# Side-chain replacements in a nanobody against a bacterial histidine kinase

The target is a bacterial histidine kinase, shown here as a sequence that may be only one domain of the protein. The binder is a nanobody of 123 residues. Both chains are numbered sequentially from their first residue, so the nanobody positions do not follow an antibody numbering scheme.

Target sequence: MPVAEICSRGVVIANPDNSLRTVAELMRVHHVGSVVVTRDDAGLCRPLGIITDRDIVLALVAKDVSPDAVSAGDVMSEPLETIDENDEVWTALERMRSRGVRRLPVLGARGELVGIVSADDLLELVAEELSSLARIIGREQRQEVSRRSN

Starting nanobody sequence: QVQLVESGGGLVQAGGSLRLSCAASGRTSSILAMGWFRQAPGKERESVAAILFILRSTHYADSVKGRFTISRDNSKNTVYLQMNSLKPEDTAVYYCAADIPRRRETGEEPLYWGQGTQVTVSS

Predicted starting complex, target first:
Amino acid sequence: MPVAEICSRGVVIANPDNSLRTVAELMRVHHVGSVVVTRDDAGLCRPLGIITDRDIVLALVAKDVSPDAVSAGDVMSEPLETIDENDEVWTALERMRSRGVRRLPVLGARGELVGIVSADDLLELVAEELSSLARIIGREQRQEVSRRSN
Amino acid sequence: QVQLVESGGGLVQAGGSLRLSCAASGRTSSILAMGWFRQAPGKERESVAAILFILRSTHYADSVKGRFTISRDNSKNTVYLQMNSLKPEDTAVYYCAADIPRRRETGEEPLYWGQGTQVTVSS
């Protein structure tokens, strides 16, 4: 199963020059906990980094800094871990585990941002696969005398 | 819609080997797991083996562990059951099954099934 099958396509983005006030407003309006920082590169949207709501708390509230004084480029996570949309979901799972990241921006064939996949998306898919295992291997052995009415 | 076609069944002497194949067609990119079931005359259908496509793990009934091996080919649309050291009690119709949880629930039969292939193990 390629990552393209399960990734979210409506990615909330910001510029490196956007203030953390702007980034926080994007999170609030779009109901997201993270924003991908991007640049335009020859007409392609290229991801540079990610900012989380945790990053905002640590950068502003914990330090008592104005949200207008800090930019997305100052706070975003680097280096950015990404995944290709045609890579298998297994590769995304392994990369999240080995790199210690919970989200991967998804790249198209030219390195442009086309989506985002999260650890929660992958956990939901793994849970569905374990349910498939239960249907194929195990639950029928515990079944009682079940009868169809009629 | 997914269609499953089993092949490779037949008659074999006890201690012999067979390799069953299950070819999947249709909307196969969403398959999460495939497995083998068997049904002997007068008995309930029982699970034999399963393979998970994302976690890449295999699972076996205790009665076949160490004798049977489930595997998946490079195309990822065909699953095999290698059956070694066959016993007369392995005689059954073997069914391939696939699960595609992206479908909405449609009732009491959530799996896609093949038509079955006969395996007969003579003493």
């Amino acid at each position: 199963m390629p990552v393209a099958e399960i990734c979210s396509r409506g990615v909330v983005i910001a510029n490196p020059d956007n203030s953390l006030r702007t980034v926080a407003e994007l999170m609030r309006v779009h109901h997201v906990g993270s924003v991908v920082v991007t640049r335009d590169d020859a007409g392609l949207c290229r991801p540079l980094g990610i900012i989380t709501d945790r990053d905002i708390v640590l950068a502003l509230v914990a330090k008592d800094v104005s949200p207008d004084a800090v930019s997305a480029g100052d706070v975003m996570s680097e280096p950015l871990e990404t995944i290709d949309e045609n890579d298998e979901v297994w590769t995304a799972l392994e990369r999240m585990r080995s790199r210690g990241v919970r989200r991967l921006p998804v790249l198209g064939a030219r390195g442009e941002l086309v989506g985002i996949v999260s650890a929660d998306d992958l956990l939901e898919l793994v849970a569905e696969e374990l349910s498939s295992l239960a249907r194929i291997i195990g639950r029928e052995q515990r079944q009682e005398v079940s009868r169809r009415s009629n | 819609q997914v269609q499953l076609v089993e092949s490779g069944g037949g008659l074999v002497q006890a201690g012999g080997s067979l390799r069953l194949s299950c070819a999947a067609s249709g909307r196969t990119s969403s398959i999460l797991a495939m497995g083998w079931f068997r049904q002997a005359p007068g008995k309930e259908r029982e699970s034999v083996a399963a393979i998970l496509f994302i976690l890449r793990s295999t699972h076996y009934a205790d009665s076949v562990k160490g004798r049977f091996t489930i595997s998946r080919d490079n195309s990822k649309n065909t699953v095999y059951l290698q059956m070694n050291s066959l016993k007369p009690e392995d005689t059954a119709v073997y069914y391939c099954a696939a699960d595609i949880p992206r479908r909405r629930e449609t009732g009491e039969e959530p799996l896609y099934w093949g038509q079955g292939t006969q395996v007969t193990v003579s003493s």

All structures and outcomes below are computed; none has been measured, and whether any of these designs binds is unknown.

In its modelled pose, the starting design lies across the target's C-terminal helices, roughly Leu125 to Ile137. In CDR1, Leu32 packs on the target's Leu125, Glu128 and Glu129. CDR2 supplies much of the contact: Leu52 packs on target Glu129 and Leu133, Ile54 on Leu125 and Glu129, and Leu55 on Val126, while the backbones of Phe53, Ile54 and Leu55 all hydrogen-bond to Glu129. In CDR3, Asp99 forms a salt bridge with target Arg135 and a hydrogen bond to Ser132. Framework residues Phe37 and Ser47 pack on Ile136 and Ile137.

Each mutant is compared with the reference, which is the best design up to that point. The starting design is the first reference.

## 1. p.Ala33Val and p.Pro101Tyr

This mutant comes out ahead in the prediction and becomes the reference. In CDR1, Ala33 is only marginally in contact with the target's Ser132 and Ile136, whereas Val33 packs on both. In CDR3, Pro101 is just within reach of target Glu128; Tyr101 packs on Met1, Ile6, Leu125 and Glu128. The binder's Leu32 and Ile54 also gain contact with Met1, while Ala50 loses Ile136. The larger side chains probably help by covering more of the target's apolar surface, though the two replacements are not separated.

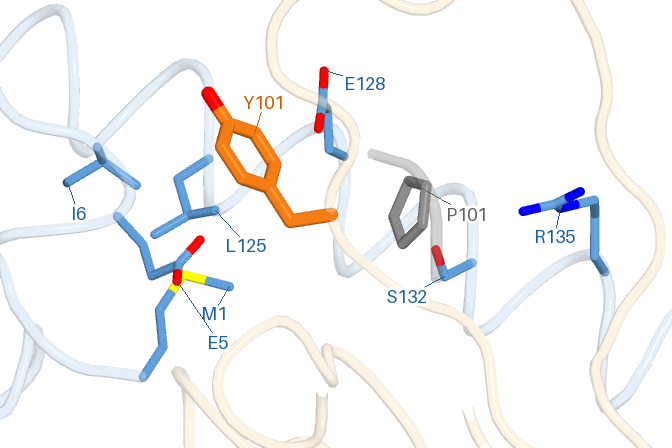
Close-up of p.Pro101Tyr, with the old side chain in gray, the new one in orange and target residues including Met1, Ile6, Leu125 and Glu128 in blue. Dashes in these pictures mark polar contacts in a single prediction; some don't hold up in repeat predictions, and the text doesn't count them.

## 2. p.Leu32Asp and p.Tyr101Ser

The double mutant is expected to hurt binding, and the reference stands. Leu32 in CDR1 packs on target Met1, Glu128 and Glu129; Asp32 keeps only Glu129 and adds a hydrogen bond to Ser132. In CDR3, Ser101 hydrogen-bonds to Glu128 but gives up the packing of Tyr101 on Met1, Ile6 and Leu125. A likely factor is the negative charge that Asp32 brings close to two target glutamates. The share due to each replacement is unknown.

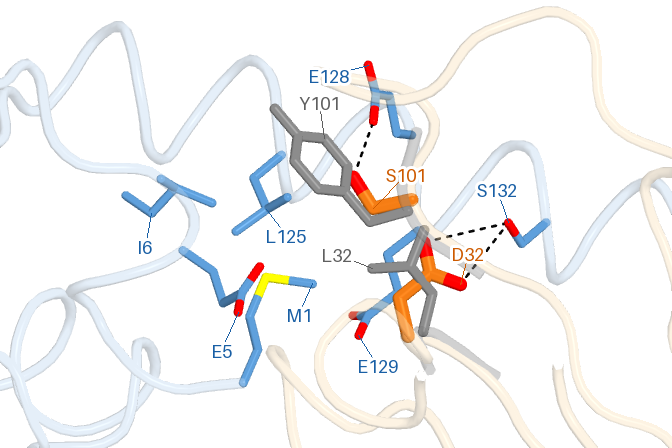
Close-up of p.Leu32Asp and p.Tyr101Ser, with target residues including Met1, Leu125, Glu128, Glu129 and Ser132.

## 3. p.Ser29Asn, p.Leu52Asp and p.Tyr101Gly

With these three replacements the mutant falls far behind in the prediction, so the reference is kept. In the reference, Ser29 in CDR1 packs on target Pro2 and Glu5 and hydrogen-bonds to Glu5, Leu52 in CDR2 packs on Glu129 and Leu133, and Tyr101 covers Met1, Ile6, Leu125 and Glu128. The model does not place the mutant reliably, so its new contacts cannot be read. Asp52 would put a negative charge where an apolar side chain meets Glu129, which may contribute, but the three replacements cannot be told apart.

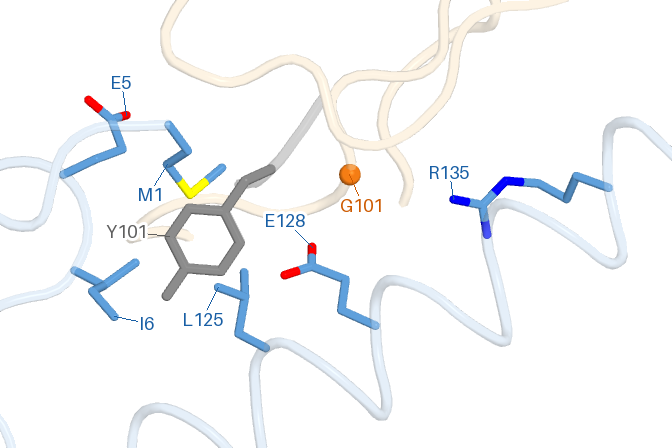
Close-up of p.Tyr101Gly, with target residues including Met1, Ile6, Leu125 and Glu128.

## 4. p.Ser30Gly, p.Ile54Leu and p.Pro110Ser

Here the prediction shows no clear change, and the reference is retained. Ser30 in CDR1 hydrogen-bonds to target Glu5, a bond that Gly30 lacks. In CDR2, Leu54 still packs on the target's Trp90, Leu125 and Glu129; it gains Val126 but loses Met1 and Val89. Its backbone still bonds to Glu129 and now also to Trp90. Position 110 in CDR3 has no steady target contact before or after. Leucine and isoleucine are similar in size and equally apolar, which fits the small effect.

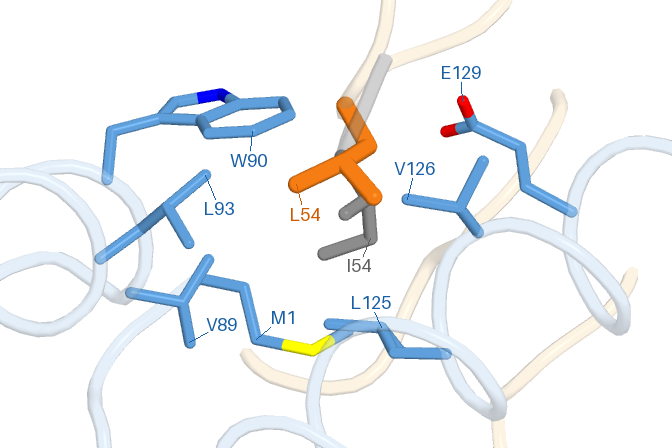
Close-up of p.Ile54Leu, with target residues including Met1, Val89, Trp90, Leu125, Val126 and Glu129.

## 5. p.Ser29Leu and p.Tyr101Thr

This mutant is predicted to be level with the reference, which is not replaced. Leu29 still packs on target Pro2 but loses Glu5, including the hydrogen bond. Thr101 keeps Met1 and hydrogen-bonds to Glu128, without the packing on Ile6 and Leu125. The modelled pose shifts, and the binder's Arg103 loses its contacts with Ile6 and the backbone of Cys7. On contacts alone a poorer result would be unsurprising, so they do not explain this one.

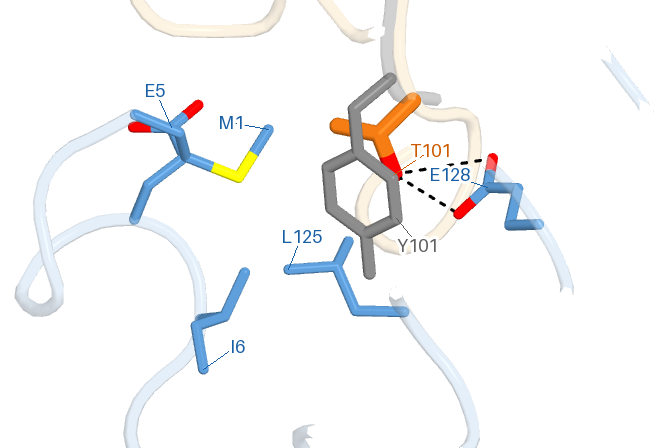
Close-up of p.Tyr101Thr, with target residues including Met1, Ile6, Leu125 and Glu128.

## 6. p.Leu55Thr, p.Tyr101Glu and p.Leu111Phe

The triple mutant comes out behind in the prediction, leaving the reference in place. In CDR2, Thr55 keeps Val126 and the backbone hydrogen bond to target Glu129 and adds another hydrogen bond to that residue, but loses Leu130. In CDR3, Phe111 packs on Ile136 just as Leu111 does. Glu101 retains Met1 and Leu125, loses Ile6 and sits near Glu128. Repulsion between those two negative charges is a plausible part of the loss, although no single replacement is isolated.

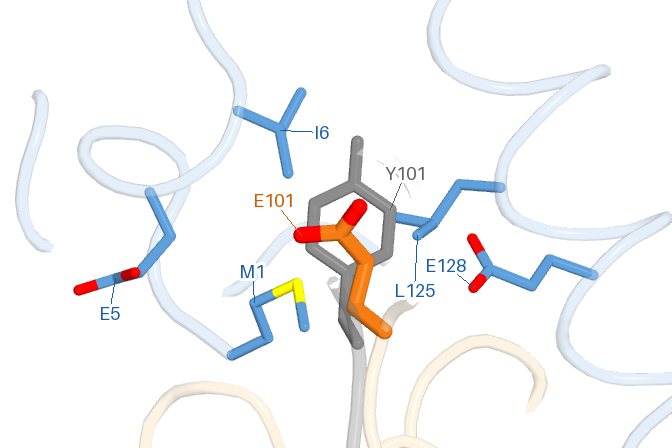
Close-up of p.Tyr101Glu, with target residues including Met1, Ile6, Leu125 and Glu128.

## 7. p.Asp99Glu and p.Tyr101His

Neither gain nor loss is evident in the prediction, and the reference carries on. Glu99 reproduces everything Asp99 does in CDR3: the salt bridge with target Arg135, and the hydrogen bond and packing at Ser132. His101 packs on the same four residues as Tyr101 and adds a hydrogen bond to Glu128. Elsewhere, Phe37 loses Gln141 and Arg103 loses Ile6 and Cys7. The negative charge at position 99 is preserved, which is consistent with the steady result.

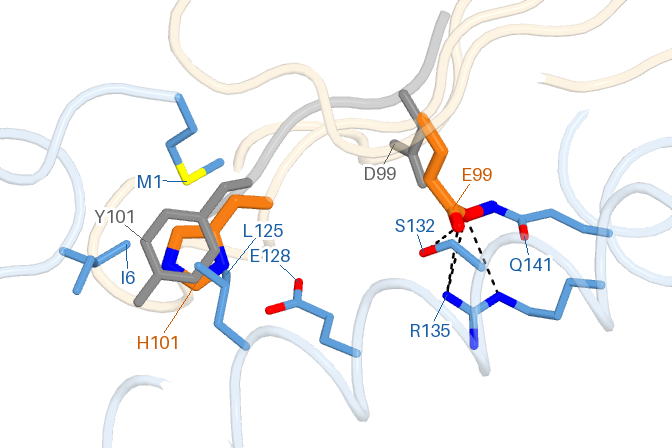
Close-up of p.Tyr101His and p.Asp99Glu, with target residues including Met1, Leu125, Glu128, Ser132 and Arg135.

## 8. p.Ser30Ala and p.Leu52Ala

This pair is expected to help, and the mutant becomes the new reference, with Val33 and Tyr101 still in place. Ala30 loses the hydrogen bond that Ser30 makes to target Glu5 and stays only at the edge of Met1 and Glu5. In CDR2, Ala52 is smaller than Leu52 yet still packs on Glu129 and Leu133. Nearby, Ile54 loses Met1, Leu55 loses Val126 and Arg56 loses Trp90. The listed contacts shrink rather than grow, so they do not account for the improvement.

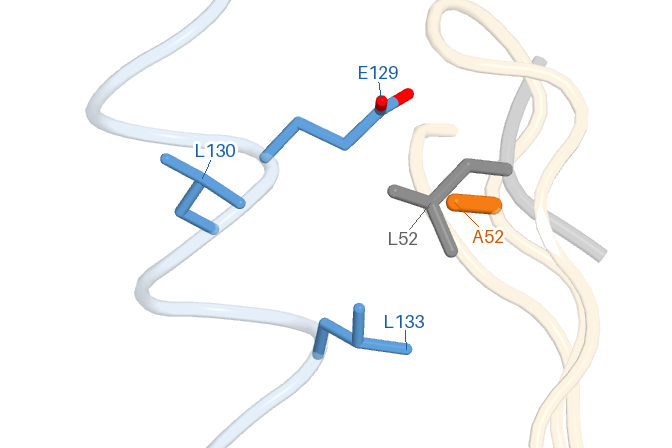
Close-up of p.Leu52Ala, with target residues Glu129, Leu130 and Leu133.

## 9. p.Leu32Tyr and p.Ile54Ser

The prediction puts this mutant far behind, and the reference is unchanged. Tyr32 in CDR1 keeps the contacts of Leu32 with target Met1, Glu128 and Glu129 and adds Leu125 and Ser132. In CDR2, Ser54 keeps the backbone hydrogen bond to Glu129 and gains another to the same residue, but no longer packs on Trp90 and Leu125. A small polar side chain facing these apolar residues is a reasonable suspect, though Tyr32 cannot be excluded.

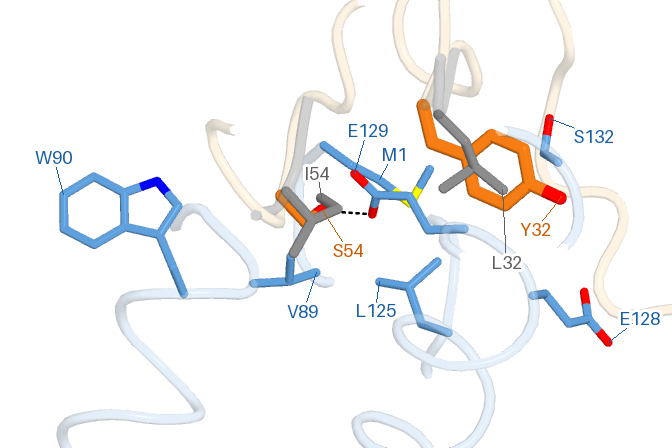
Close-up of p.Leu32Tyr and p.Ile54Ser, with target residues including Met1, Trp90, Leu125, Glu128 and Glu129.

## 10. p.Gly35Arg, p.Asp99Ile and p.Arg104Leu

Together these replacements are expected to hurt, so the reference remains. Gly35 barely reaches target Ile136; Arg35 packs on it and hydrogen-bonds to the backbone of Leu133. Ile99 packs on Ser132 and Ile136 but cannot keep the salt bridge of Asp99 with Arg135. Leu104 likewise trades a salt bridge with Glu124 for packing on Met1 and Glu5, and Val33 loses Ser132 and Ile136. The loss of two opposite-charge pairs probably matters, but the mutant does not show which replacement costs most.

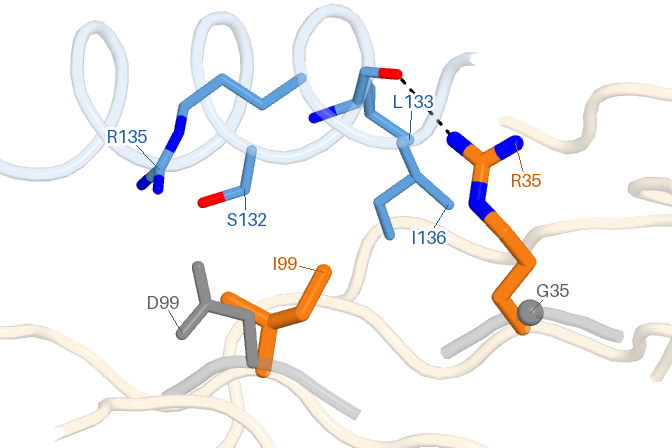
Close-up of p.Asp99Ile and p.Gly35Arg, with target residues Ser132, Leu133, Arg135 and Ile136.

## 11. p.Ile54Leu, p.Ser57Ile and p.Glu105Gly

This mutant moves ahead in the prediction and is carried forward as the reference. Leu54 keeps target Leu125, Glu129 and the backbone hydrogen bond to Glu129, while losing Trp90. At the other changed CDR2 position, Ser57 hardly contacts Leu133, whereas Ile57 packs on it. Residue 105 in CDR3 has no steady target contact in either form. The new apolar contact between Ile57 and Leu133 is the clearest candidate for the gain, but the three replacements are tested only together.

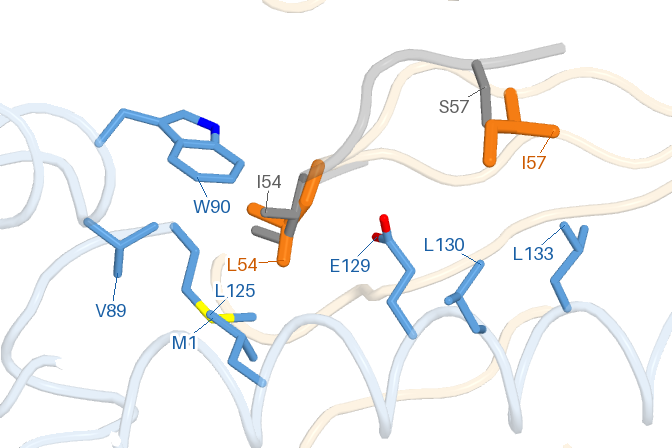
Close-up of p.Ile54Leu and p.Ser57Ile, with target residues including Trp90, Leu125, Glu129 and Leu133.

## 12. p.Arg102Lys and p.Glu109Pro

The result is a predicted tie, and the reference holds. Arg102 in CDR3 lies near target Arg135, an unfavorable pairing of like charges, and Lys102 keeps that positive charge in the same place. Glu109 makes a backbone hydrogen bond to Arg135; Pro109 has no steady contact. Losing that bond has no visible cost in this combination.

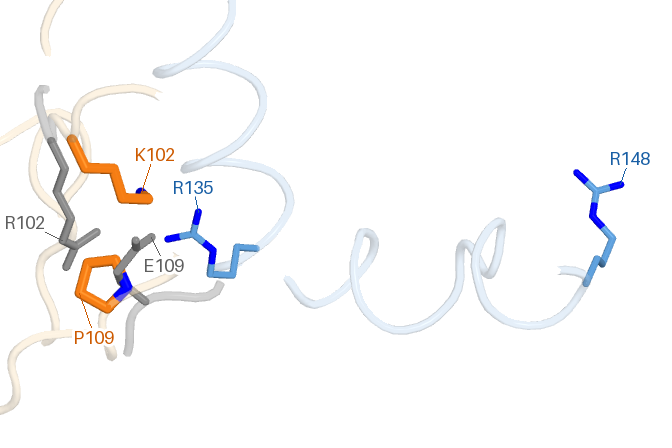
Close-up of p.Arg102Lys and p.Glu109Pro, with target residues Arg135 and Arg148.

## 13. p.Gly107Thr and p.Glu109Pro

Again the mutant is practically indistinguishable from the reference in the prediction, and the reference is kept. Gly107 sits at the margin of target Arg135, and Thr107 has no steady contact. Pro109 once more lacks the backbone hydrogen bond to Arg135, retaining only a marginal touch. This end of CDR3 appears to contribute little to the predicted ranking.

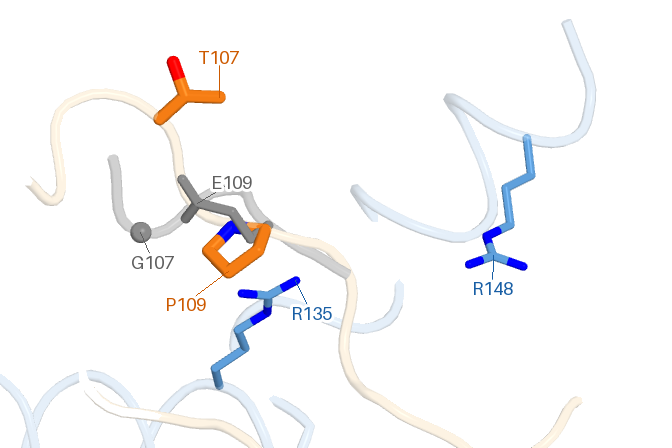
Close-up of p.Glu109Pro and p.Gly107Thr, with target residues Arg135 and Arg148.

## 14. p.Arg27Met and p.Gly35Leu

This mutant drops far behind the reference, which stays. Arg27 in CDR1 forms a salt bridge with target Glu5; Met27 has no steady contact. Leu35 packs on Ile136, but framework Phe37 loses that same residue, and Ser29 loses Pro2 and its hydrogen bond to Glu5. Ala30 gains contacts with Met1 and Glu5, including a backbone-to-backbone hydrogen bond. Uncharged methionine cannot replace the salt bridge, a probable contributor, while the effect of filling position 35 remains entangled with it.

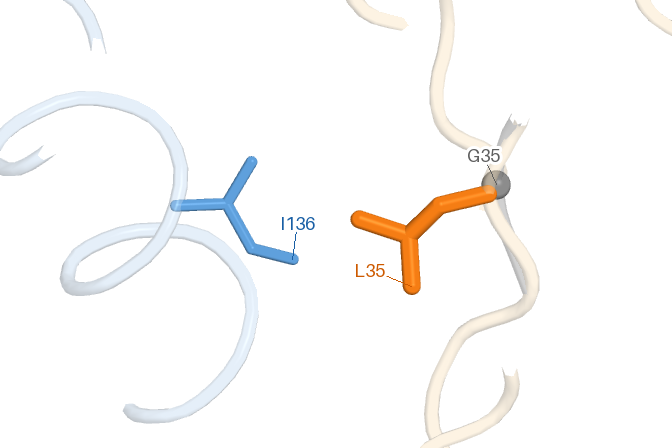
Close-up of p.Gly35Leu, with the old binder laid onto the new pose and target residue Ile136.

## 15. p.Ile100Val, p.Thr106Asp and p.Pro110Ser

No meaningful difference appears in the prediction, and the reference persists. Positions 100 and 106 in CDR3 have no steady target contact before or after replacement. Pro110 only grazes target Arg135, and Ser110 does not hold even that. The backbone hydrogen bond from Glu109 to Arg135 also disappears. With so little contact at the changed positions, a neutral outcome is unsurprising.

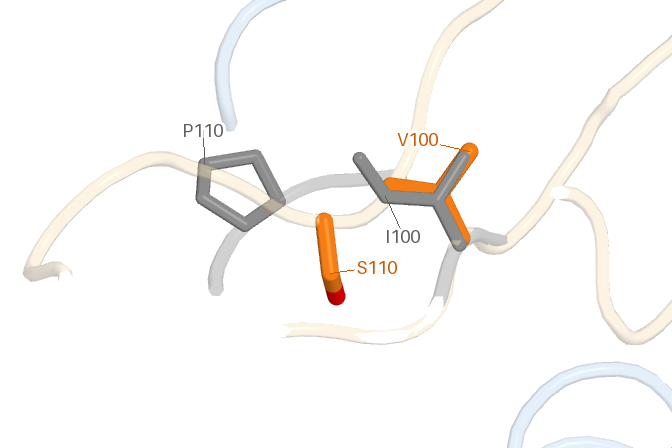
Close-up of p.Pro110Ser and p.Ile100Val, with the old binder laid onto the new pose and no target residue close enough to be drawn.

## 16. p.Ala30Tyr, p.His59Ile and p.Pro110Phe

The mutant is predicted to be far worse, and the reference is not displaced. Tyr30 gains packing and a hydrogen bond at target Glu5, but Arg27 loses its salt bridge and Ser29 its hydrogen bond to that same residue. Ile59 packs on Ile137 as His59 does, and Phe110 remains at the margin of Arg135. Leu54 exchanges Glu129 for Val89 and Val126. The bulk of Tyr30 may disturb the neighboring CDR1 contacts, although the other replacements could also contribute.

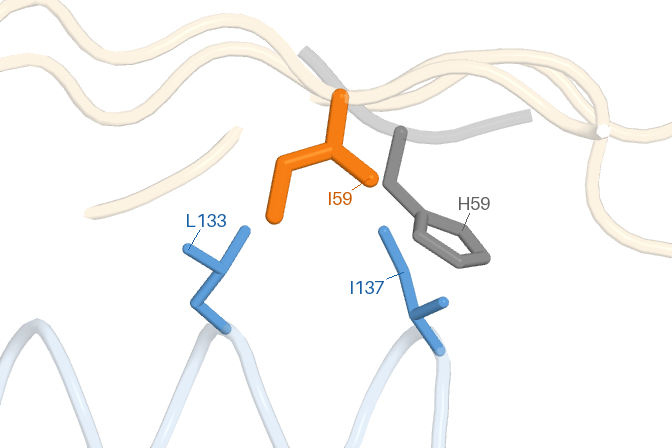
Close-up of p.His59Ile, with target residues Leu133 and Ile137.

## 17. p.Ala30Gly, p.Tyr101Arg and p.Pro110Gly

This combination comes out behind in the prediction, so the reference is still the design from mutant 11. Gly30 keeps the same marginal contacts with target Met1 and Glu5 as Ala30. Arg101 forms a salt bridge with Glu128, hydrogen-bonds to the backbone of Glu5 and packs on Met1 and Ile6, but loses Leu125. Gly110 loses its slight touch on Arg135, and Arg103 and Glu109 lose hydrogen bonds to Cys7 and Arg135. The new salt bridge does not rescue the mutant, and the contacts do not single out a cause.

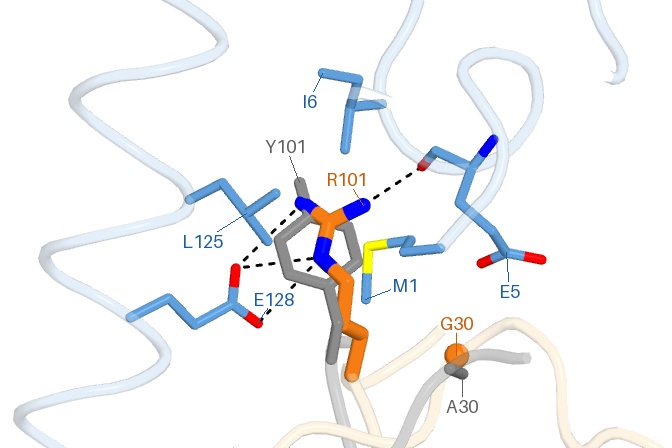
Close-up of p.Tyr101Arg and p.Ala30Gly, with target residues including Met1, Glu5, Ile6, Leu125 and Glu128.

## The final design

The overall best is the mutant from section 11, predicted to be far better than the starting design. It carries Ala30, Val33, Ala52, Leu54, Ile57, Tyr101 and Gly105, and its modelled interface is confident.

Final nanobody sequence: QVQLVESGGGLVQAGGSLRLSCAASGRTSAILVMGWFRQAPGKERESVAAIAFLLRITHYADSVKGRFTISRDNSKNTVYLQMNSLKPEDTAVYYCAADIYRRRGTGEEPLYWGQGTQVTVSS

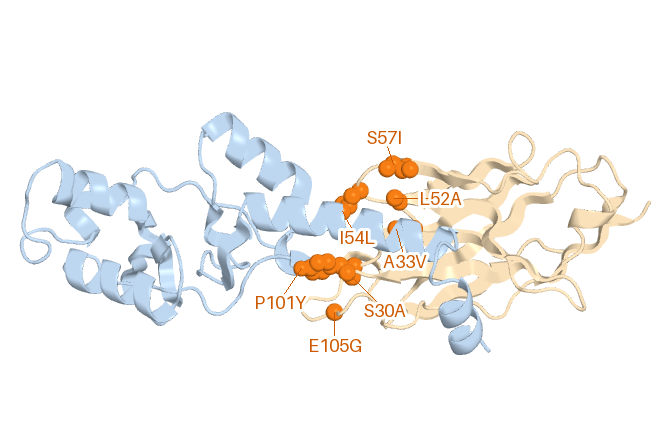
The whole final complex, with the target in pale blue, the binder in pale orange and the side chains that differ from the start as orange spheres.

## What this target wants from a binder

The predictions favor a mostly apolar binder surface against the target's C-terminal helices, with charges placed only where they meet an opposite partner. In CDR2, position 54 suits leucine or isoleucine beside target Leu125, and the one mutant with serine there does much worse. Isoleucine at 57 reaches Leu133, and alanine at 52 is enough beside Glu129 and Leu133. In CDR1, valine at 33 packs on Ser132, Leu133 and Ile136, and leucine at 32 serves the surface around Met1 and Glu128.

Charge matters at the edges. Arginine at 27 pairs with Glu5, and an acidic residue at 99 pairs with Arg135: aspartate and glutamate rank alike, while the mutant with isoleucine falls behind. Extra negative charge facing Glu128 and Glu129 is best avoided, since every mutant that places an acid at 32, 52 or 101 loses ground.

Position 101 favors tyrosine, but histidine and threonine appear in mutants that hold level, so an aromatic ring is not strictly required. Small residues suit positions 30 and 35; the mutants with bulkier side chains there all decline, though always alongside other replacements. Positions 100, 102, 106, 107, 109 and 110 carry little of the predicted interface and tolerate at least some changes. Because most replacements are tested in combination, these preferences are best treated as hypotheses to test one at a time.